# Mutating a minibinder against the glutamine deamidase CheD

The target is the probable chemoreceptor glutamine deamidase CheD of Alteromonadaceae bacterium 2753L.S.0a.02, or one domain of it: MQHTEHSIYLQPGEFHFTTAAATQIHTLLGSCVAISLWHPERKIGGLCHFALPRNPKPNETALNGRYGDDSIKLFKHAVIKCGTSMHEYQAKIFGGGNIQGGKTVSVSTNGVALSPSIGERNSAAALSYLLQENVPVLVAHVGEFGYRKLIFDVTTGCVWVKFTAMPATKNIDNLTGRA

The starting minibinder has 94 residues: QLRRSLLRALKNRAIRRALANFVATRRGGYPEPKPKSKTFAATRPSSDDDDDDMVLVDEVEFDDEDDELAWLKNYLANNPRFRAWVARILADVR

Co-folded model of the target and the binder:
């Protein structure tokens, strides 16, 4: 007979926070970023999956998990409802891969002329927001060329990752025009 | 060569550990022999067949805080794009 495990499959922009034991949260990440938040004493937590760093219109709609800043606010609301604070949780960051062919160009105002990819911007936003909230960041499995499958086991706080590389050594941009 | 504001931020243990973990745990086969991810006995998810090649990712372990700081300073000195990226992040934290 099977155990009562709950598998949740998180799509881009979705957010899930649970106090239920035996919950596993699955997601797939290209350039999007997931943040896992886990309370080591209460064994509760959640996962977000955001696609863009910042909501361009923060005053106009309900919180939208497609945006990193709103995802942090969704976490803050969830942890407050549980009677906890953000600093009691441990964070892990995943995703932010480069899934488009060709090179990534980042531009810096400090004289390094590169334009960051969306994955790099999402990864930076995640780290910035977590540091602002005084949340310890234990893992940052981000970047590179490829995508990630991950499973967050809320019972243990462990995050399991499969990284699938997408070849970047050939310049395959514009070879097929955009599939 | 690191700016004084960055060196000051690295004195904050939480920032230093987050940056070290950020660098050391990223995918791509980090070439630095240290730090190493700590691995404990944890049950791998067994729900699907293609989960067999998933790996547990956990925080890195240093011998002490001086090793962590020295490692991170060397990495930042030798990786100017990452250093600039970190400086932007830390400016937002203030």

The site has two parts. Two binder helices lie against the target helix bearing Ala124, Leu127 and Leu131 and the neighbouring stretch from Val137 to Val142. A long, partly acidic binder segment follows the target strands bearing Lys149, Ile151, Trp160 and Lys162. All structures and binding effects here come from computation, not experiment. Each round mutates the working design, the best so far.

## Round 1: N21T + F22W + E59T + R81N

Binder Asn21 hydrogen-bonds to the target backbone at Val137 and Leu138, while Phe22 rests against target Ser123, Leu127 and Ala140. Binder Glu59 and Arg81 meet target Leu138 and Leu114, respectively. The modelled interface deteriorates, so the starting design stays.

The binder shifts, Thr21 lacks the hydrogen bonds, and Trp22 leaves the target helix for Ala140 and Val142. Either loss could matter.

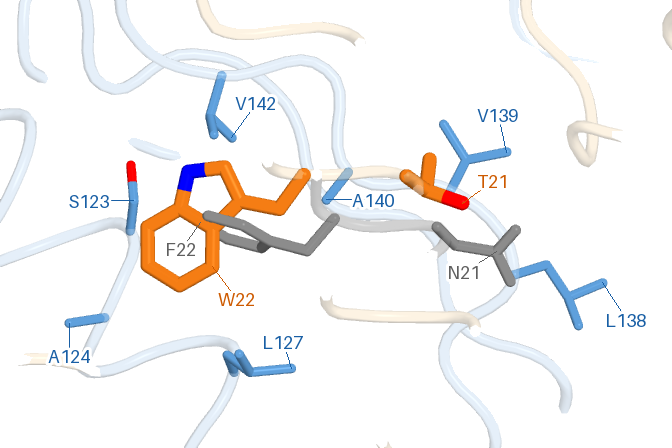
F22W and N21T beside target Leu127, Leu138 and Ala140, with old side chains gray, new ones orange and target residues blue. These views use one predicted model apiece and draw its polar contacts as dashes; the text follows the consensus of the predictions, so the two can differ.

## Round 2: A18S + R27P + Y30R

Binder Ala18 touches target Val137, Arg27 lies against target His141, Glu144 and Phe163, and Tyr30 has no stable partner. The predicted effect is positive, and this becomes the working design.

Ser18 adds a hydrogen bond to the backbone of target Val137, and Pro27 retains target His141 and Glu144. Arg30 stays unengaged. The new hydroxyl may anchor the helix while proline stiffens the following loop, though neither is tested alone.

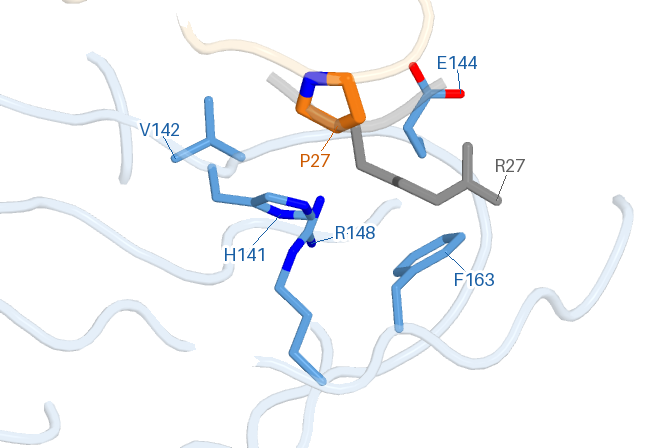
R27P near target His141, Glu144 and Phe163.

## Round 3: R17I + L19K + P27L + R81N

Binder Arg17 and Leu19 graze target Val137 and Leu127, Pro27 meets target His141 and Glu144, and Arg81 now has no lasting contact. The set is predicted to diminish binding sharply and is dropped.

The binder moves, Leu27 disengages, and Ser18 and Asn21 lose their bonds to target Val137. Losing proline's rigidity or adding charge at position 19 may unseat the helix.

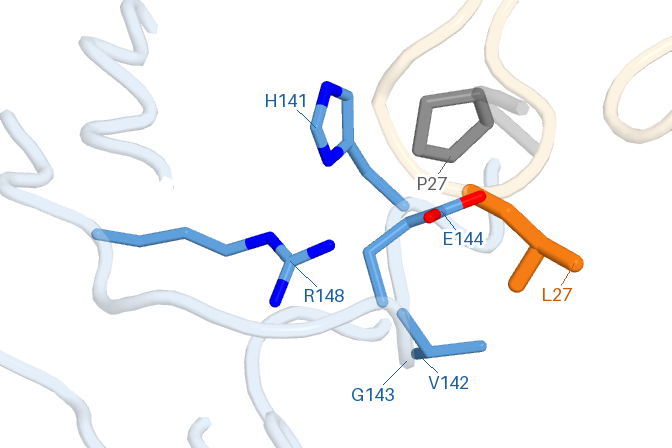
P27L beside target His141 and Glu144.

## Round 4: R44K + D48A + V55I + I89V

Binder Arg44 touches target Trp160, Asp48 pairs with target Lys149, Val55 shares a backbone bond with target Val161, and Ile89 meets target Ala124 and Ser128. The mutations are predicted to be neutral and are not kept.

Lys44 and Ile55 preserve their contacts, and Val89 adds target Leu127. Ala48 gives up a salt bridge, perhaps offset by new hydrogen bonds from binder Ser46 and Ser47.

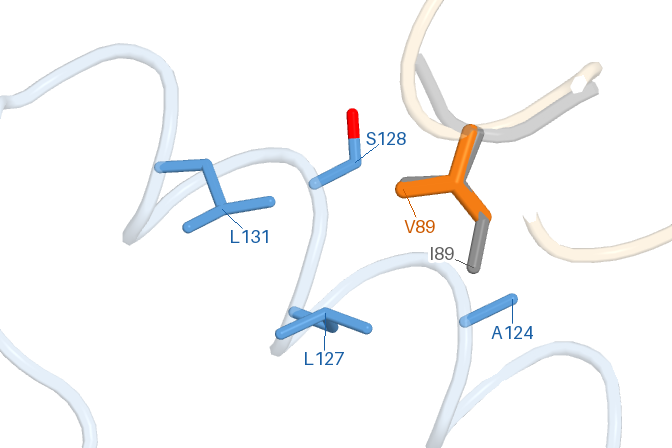
I89V against target Ala124, Leu127 and Ser128.

## Round 5: L19A + T43Y + E59D + L90M

Binder Glu59 lies against target Leu138, while Leu19, Thr43 and Leu90 only brush target Leu127, Trp160 and Leu131. This is a much poorer predicted binder, and the working design stands.

Asp59 still reaches target Leu138, but the binder repositions and loses its hydrogen bonds to target Val137. Leu19 may support the helix more than its faint contact suggests.

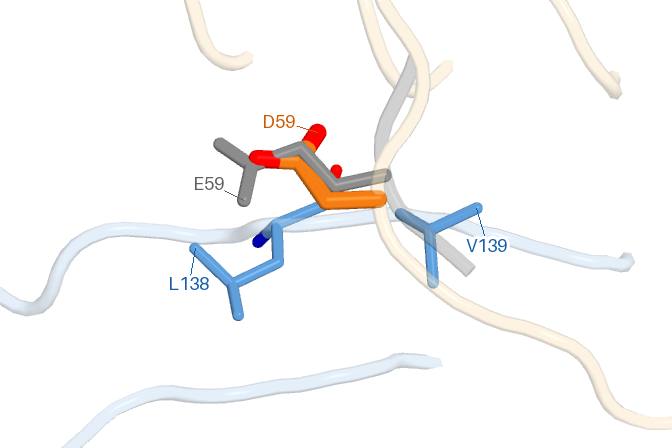
E59D near target Leu138 and Val139.

## Round 6: P45F + D53W + L56V + V93H

Binder Pro45 and Leu56 both contact target Trp160, Asp53 pairs with target Lys162, and Val93 touches target Leu131. Predicted binding is about the same, so nothing is carried forward.

Phe45 and Trp53 make little contact, whereas Val56 keeps its partners. Binder Asp52 takes up the salt bridge to target Lys162 and His93 bonds to the backbone of target Leu131, possibly compensating.

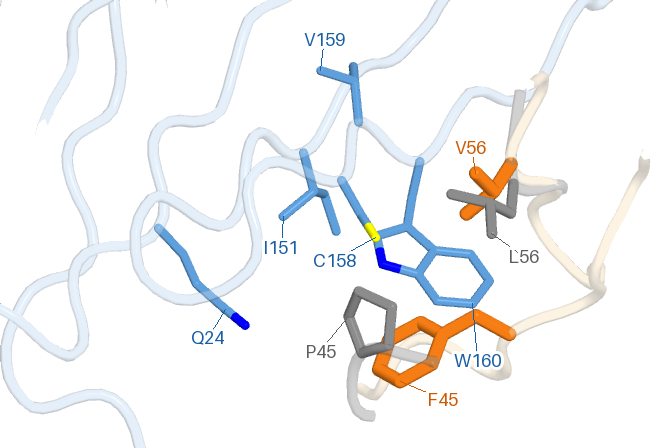
L56V and P45F around target Ile151, Cys158 and Trp160.

## Round 7: T43I + P45L + V55W + D58L

Binder Pro45 sits on target Ile151 and Trp160, and Val55 bonds to the backbone of target Val161. Binder Thr43 and Asp58 are peripheral. The modelled interface deteriorates badly, and the set is discarded.

Trp55 keeps the backbone bond, but Leu45 loses target Ile151, the binder shifts, and its Asp48 salt bridge breaks. Added hydrophobic bulk may distort this largely polar segment.

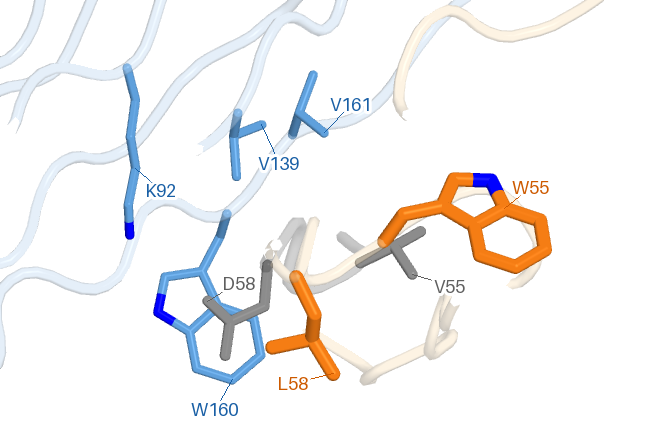
V55W and D58L near target Lys92, Val139 and Val161.

## Round 8: R26V + G28I + I89L

Binder Arg26 shares a backbone bond with target Ala140 and touches Val142. Gly28 skims target Glu144, and Ile89 meets target Ala124 and Ser128. The predicted effect is strongly negative, leaving the working design unchanged.

Val26 loses the backbone bond, although Ile28 reaches target Glu144, and Leu89 trades target Ala124 for Leu127. Two beta-branched residues may restrict the loop conformation that pairs with the strand.

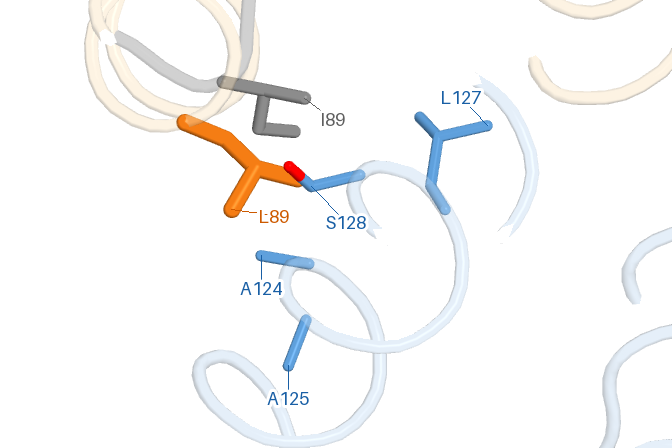
I89L beside target Ala124, Leu127 and Ser128.

## Round 9: G28S + T43R + V86I + I89V

Binder Gly28 and Thr43 scarcely reach target Glu144 and Trp160, Val86 has no stable partner, and Ile89 rests on target Ala124 and Ser128. The combination is predicted to boost binding and becomes the working design.

Ser28 gains a backbone hydrogen bond to target Glu144, and Arg43 forms a salt bridge with target Glu5. Val89 adds target Leu127, which Ile86 also brushes, and a backbone bond to target Ser128. I89V also appears in a neutral set in round 4, so the new polar contacts are a plausible, unproven source of the gain.

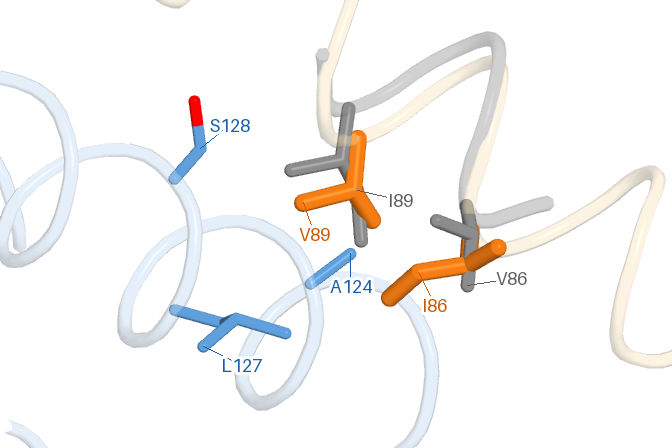
I89V and V86I facing target Ala124, Leu127 and Ser128.

## Round 10: P45R + L56D + D58G

Binder Pro45 contacts target Ile151 and Trp160, Leu56 contacts target Cys158 and Trp160, and Asp58 grazes target Val139. The predicted effect is neutral, and the mutations are set aside.

Arg45 and Asp56 retain those partners, and Asp56 adds a salt bridge to target Lys92 and a hydrogen bond to target Val159. Contacts lost at binder Ser28, Arg44 and Asp48 may cancel these gains.

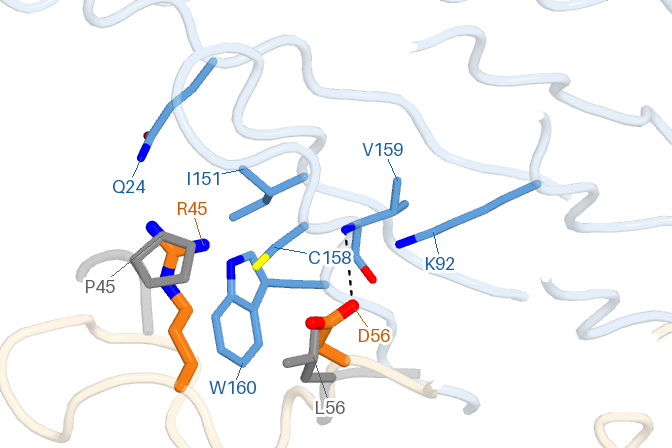
L56D and P45R among target Lys92, Ile151 and Trp160.

## Round 11: F22L + D58L + R81W + V89Y

Binder Phe22 nestles among target Ile93, Leu127 and Ala140, while Val89 meets target Ala124, Leu127 and Ser128. Binder Asp58 and Arg81 make glancing contacts. Predicted to be highly deleterious, the set is rejected.

Leu22 keeps only target Ala140, and Trp81 and Tyr89 reach target Glu120 and Arg121. Positions 22 and 89 both lose target Leu127, so the new contacts probably fail to replace this central packing.

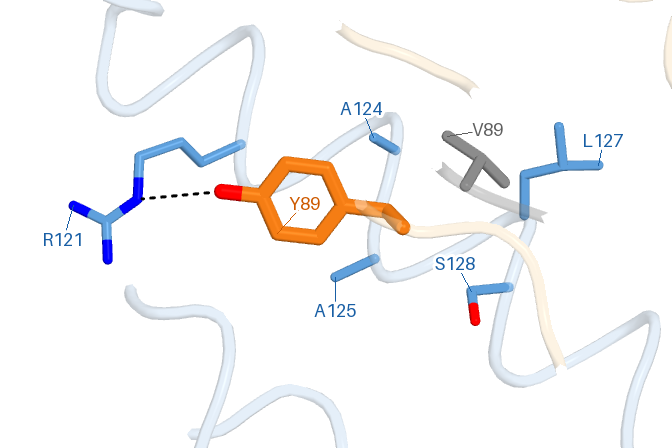
V89Y near target Arg121, Ala124 and Leu127.

## Round 12: S28D + R44K + P45A

Binder Ser28 bonds to target Glu144, and Arg44 and Pro45 lean on target Trp160. The modelled interface holds level, and the working design stays.

Asp28 brings a like charge close to target Glu144, and Lys44 and Ala45 disengage. The contacts do not explain why this costs so little, but it suggests that these positions bear little load.

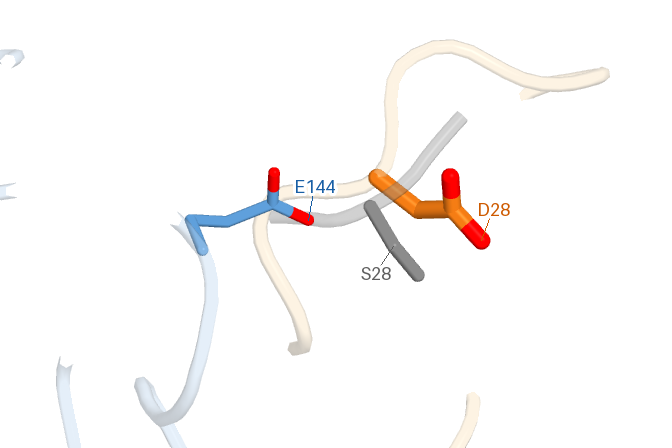
S28D next to target Glu144.

## Round 13: R26Q + F40R + D51L + L56F

Binder Arg26 engages target Ala140 and Val142, Phe40 and Leu56 touch target Cys158, and Asp51 pairs with target Lys149. The result is a comparable predicted binder and is not adopted.

Phe56 keeps target Cys158 and Trp160, while Arg40 and Leu51 largely withdraw. Binder Asp50 now pairs with target Lys149, apparently filling in. Gln26 loses the backbone bond, so that loss alone is unlikely to explain round 8.

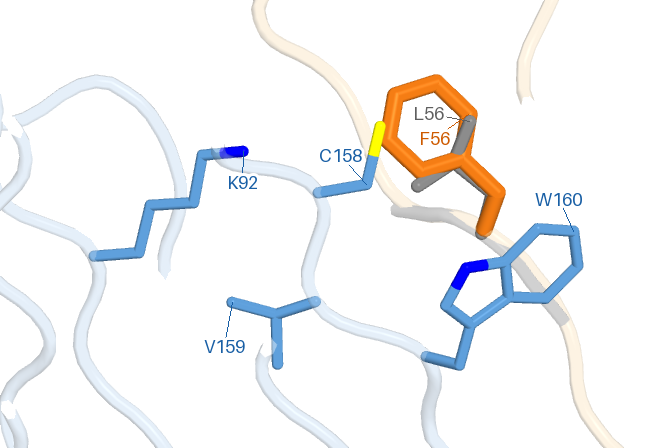
L56F against target Cys158 and Trp160.

## Round 14: F22M + D53E + L56V + I86V

Binder Phe22 spans target Ile93, Leu127 and Ala140, with Ile86 just reaching Leu127. Asp53 pairs with target Lys162, and Leu56 meets target Cys158 and Trp160. These mutations are predicted to diminish binding and are dropped.

Glu53 and Val56 preserve their contacts, but Met22 exchanges target Ile93 and Leu127 for Val142, and binder Asn21 loses its hydrogen bond. A flexible chain seems a poor substitute for the phenyl ring.

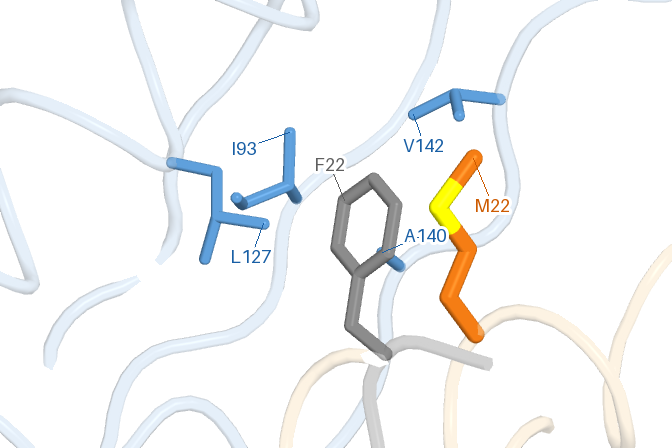
F22M among target Ile93, Leu127, Ala140 and Val142.

## Round 15: N21V + P45V + S47H + V55M

Binder Asn21 and Val55 bond to the target backbone at Val137 and Val161. Pro45 rests on target Ile151 and Trp160, and Ser47 is marginal. The modelled interface deteriorates severely, so none is kept.

Val45 and Met55 retain their contacts. Val21 touches target Leu138 and Val139, but its side chain cannot donate a hydrogen bond. That is a likely contributor, consistent with Thr21 in round 1.

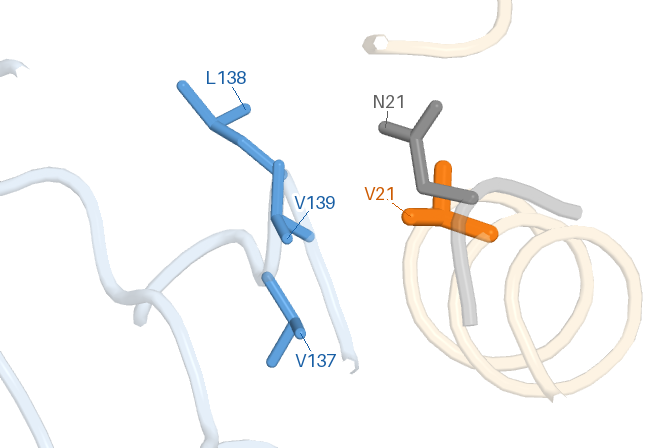
N21V beside target Val137, Leu138 and Val139.

## Round 16: F22L + S28N + F40Y + L56M

Binder Phe22 contacts target Ile93, Leu127 and Ala140, Ser28 bonds to target Glu144, and Phe40 and Leu56 meet target Cys158. A far poorer predicted binder results and is discarded.

Leu22 keeps target Leu127 this time but again misses Ile93. Asn28 and Tyr40 lose most or all contact, while Met56 holds. Leucine may be too small to fill the space between the target's helix and strands.

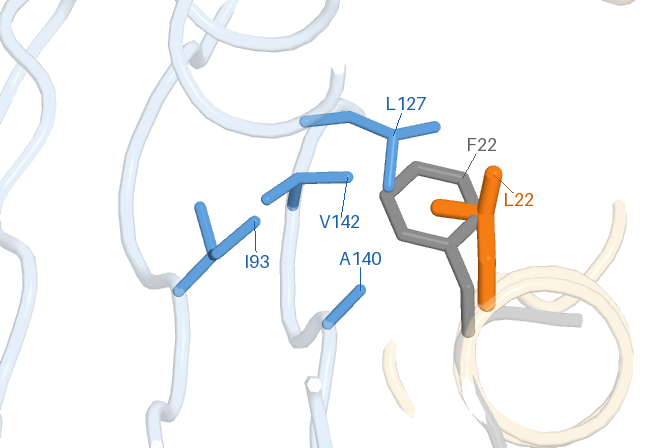
F22L near target Ile93, Leu127 and Ala140.

## Round 17: R43Y + D50E + D53Q + D92L

Binder Arg43 pairs with target Glu5, Asp50 and Asp53 pair with target Lys162, and Asp92 skims target Ser128 and Gln132. The predicted effect is negative, and the working design stands.

Glu50 keeps its salt bridge and Leu92 stays marginal, but Tyr43 loses target Glu5, and Gln53 replaces a salt bridge with a hydrogen bond. Since round 6 tolerates an uncharged residue at 53, losing Arg43 may matter more.

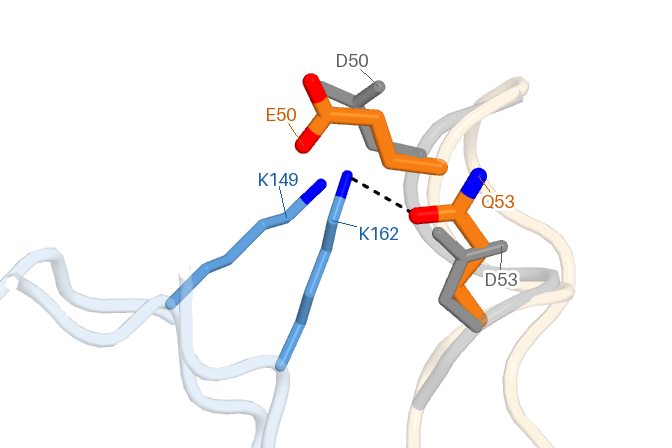
D53Q and D50E near target Lys149 and Lys162.

## Round 18: L19Y + D50A + E59D

Binder Leu19 brushes target Leu127 and Leu131, Asp50 pairs with target Lys162, and Glu59 touches target Leu138. The set is predicted to be strongly deleterious and is rejected.

Tyr19 disengages, Ala50 loses the salt bridge, and Asp59 keeps its contact. The binder shifts, loosening its Asn21, Phe22 and Thr25. As in round 5, a mutation at 19 accompanies E59D, so their effects cannot be separated.

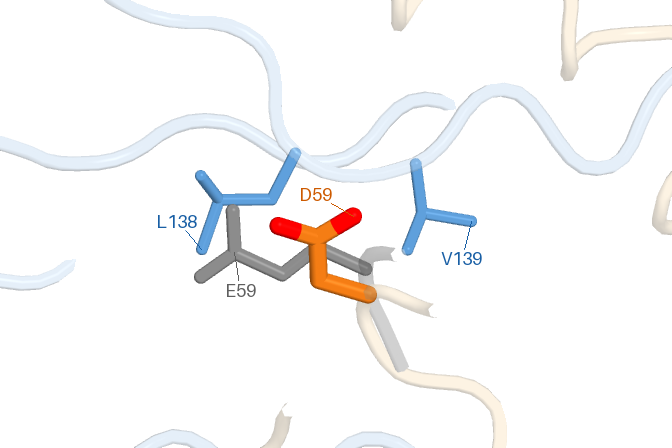
E59D alongside target Leu138 and Val139.

## The final design: A18S + R27P + G28S + Y30R + T43R + V86I + I89V

The best design combines rounds 2 and 9. It is a far better predicted binder than the start, with a confidently modelled interface.

Its sequence is: QLRRSLLRALKNRAIRRSLANFVATRPSGRPEPKPKSKTFAARRPSSDDDDDDMVLVDEVEFDDEDDELAWLKNYLANNPRFRAWIARVLADVR

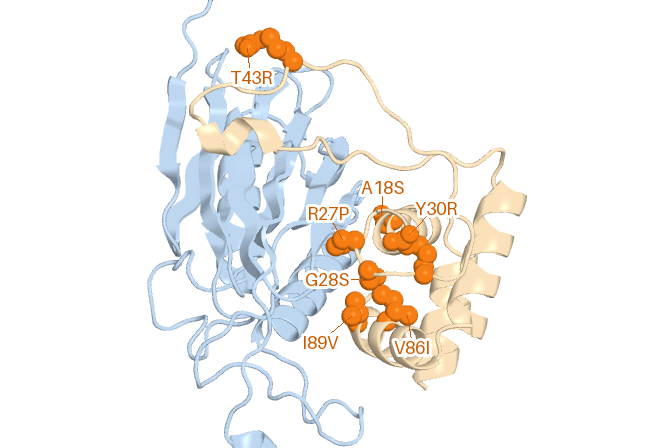
The final complex, with the target pale blue, the binder pale orange and side chains that differ from the start as orange spheres.

## What this target wants from a binder

Because mutations come in groups, these preferences are inferences. The predictions favor a binder helix with small polar side chains, Ser18 and Asn21, that hydrogen-bond to the backbone of target Val137, plus Phe22 reaching target Ile93, Leu127 and Ala140. Every set replacing binder Leu19, Asn21, Phe22 or Glu59 fares worse, although direct contacts do not explain the pattern at 19 or 59.

They also favor binder Pro27 and a small polar residue at 28 near target Glu144, a positive charge at 43 for target Glu5, and a compact valine at 89 against the target helix. Binder Met54 and Val57, never mutated, supply hydrophobic contact along the target strands. Target Lys149 and Lys162 suit an acidic cluster whose members can apparently cover for one another, while binder positions 44, 45 and 56 tolerate substitution.

The predictions argue against leucine, methionine or tryptophan at binder position 22, beta-branched residues at 21 or at 26 and 28 together, and tryptophan or methionine at 55. Above all, they favor keeping the helix around Phe22 seated over collecting extra contacts at the edges.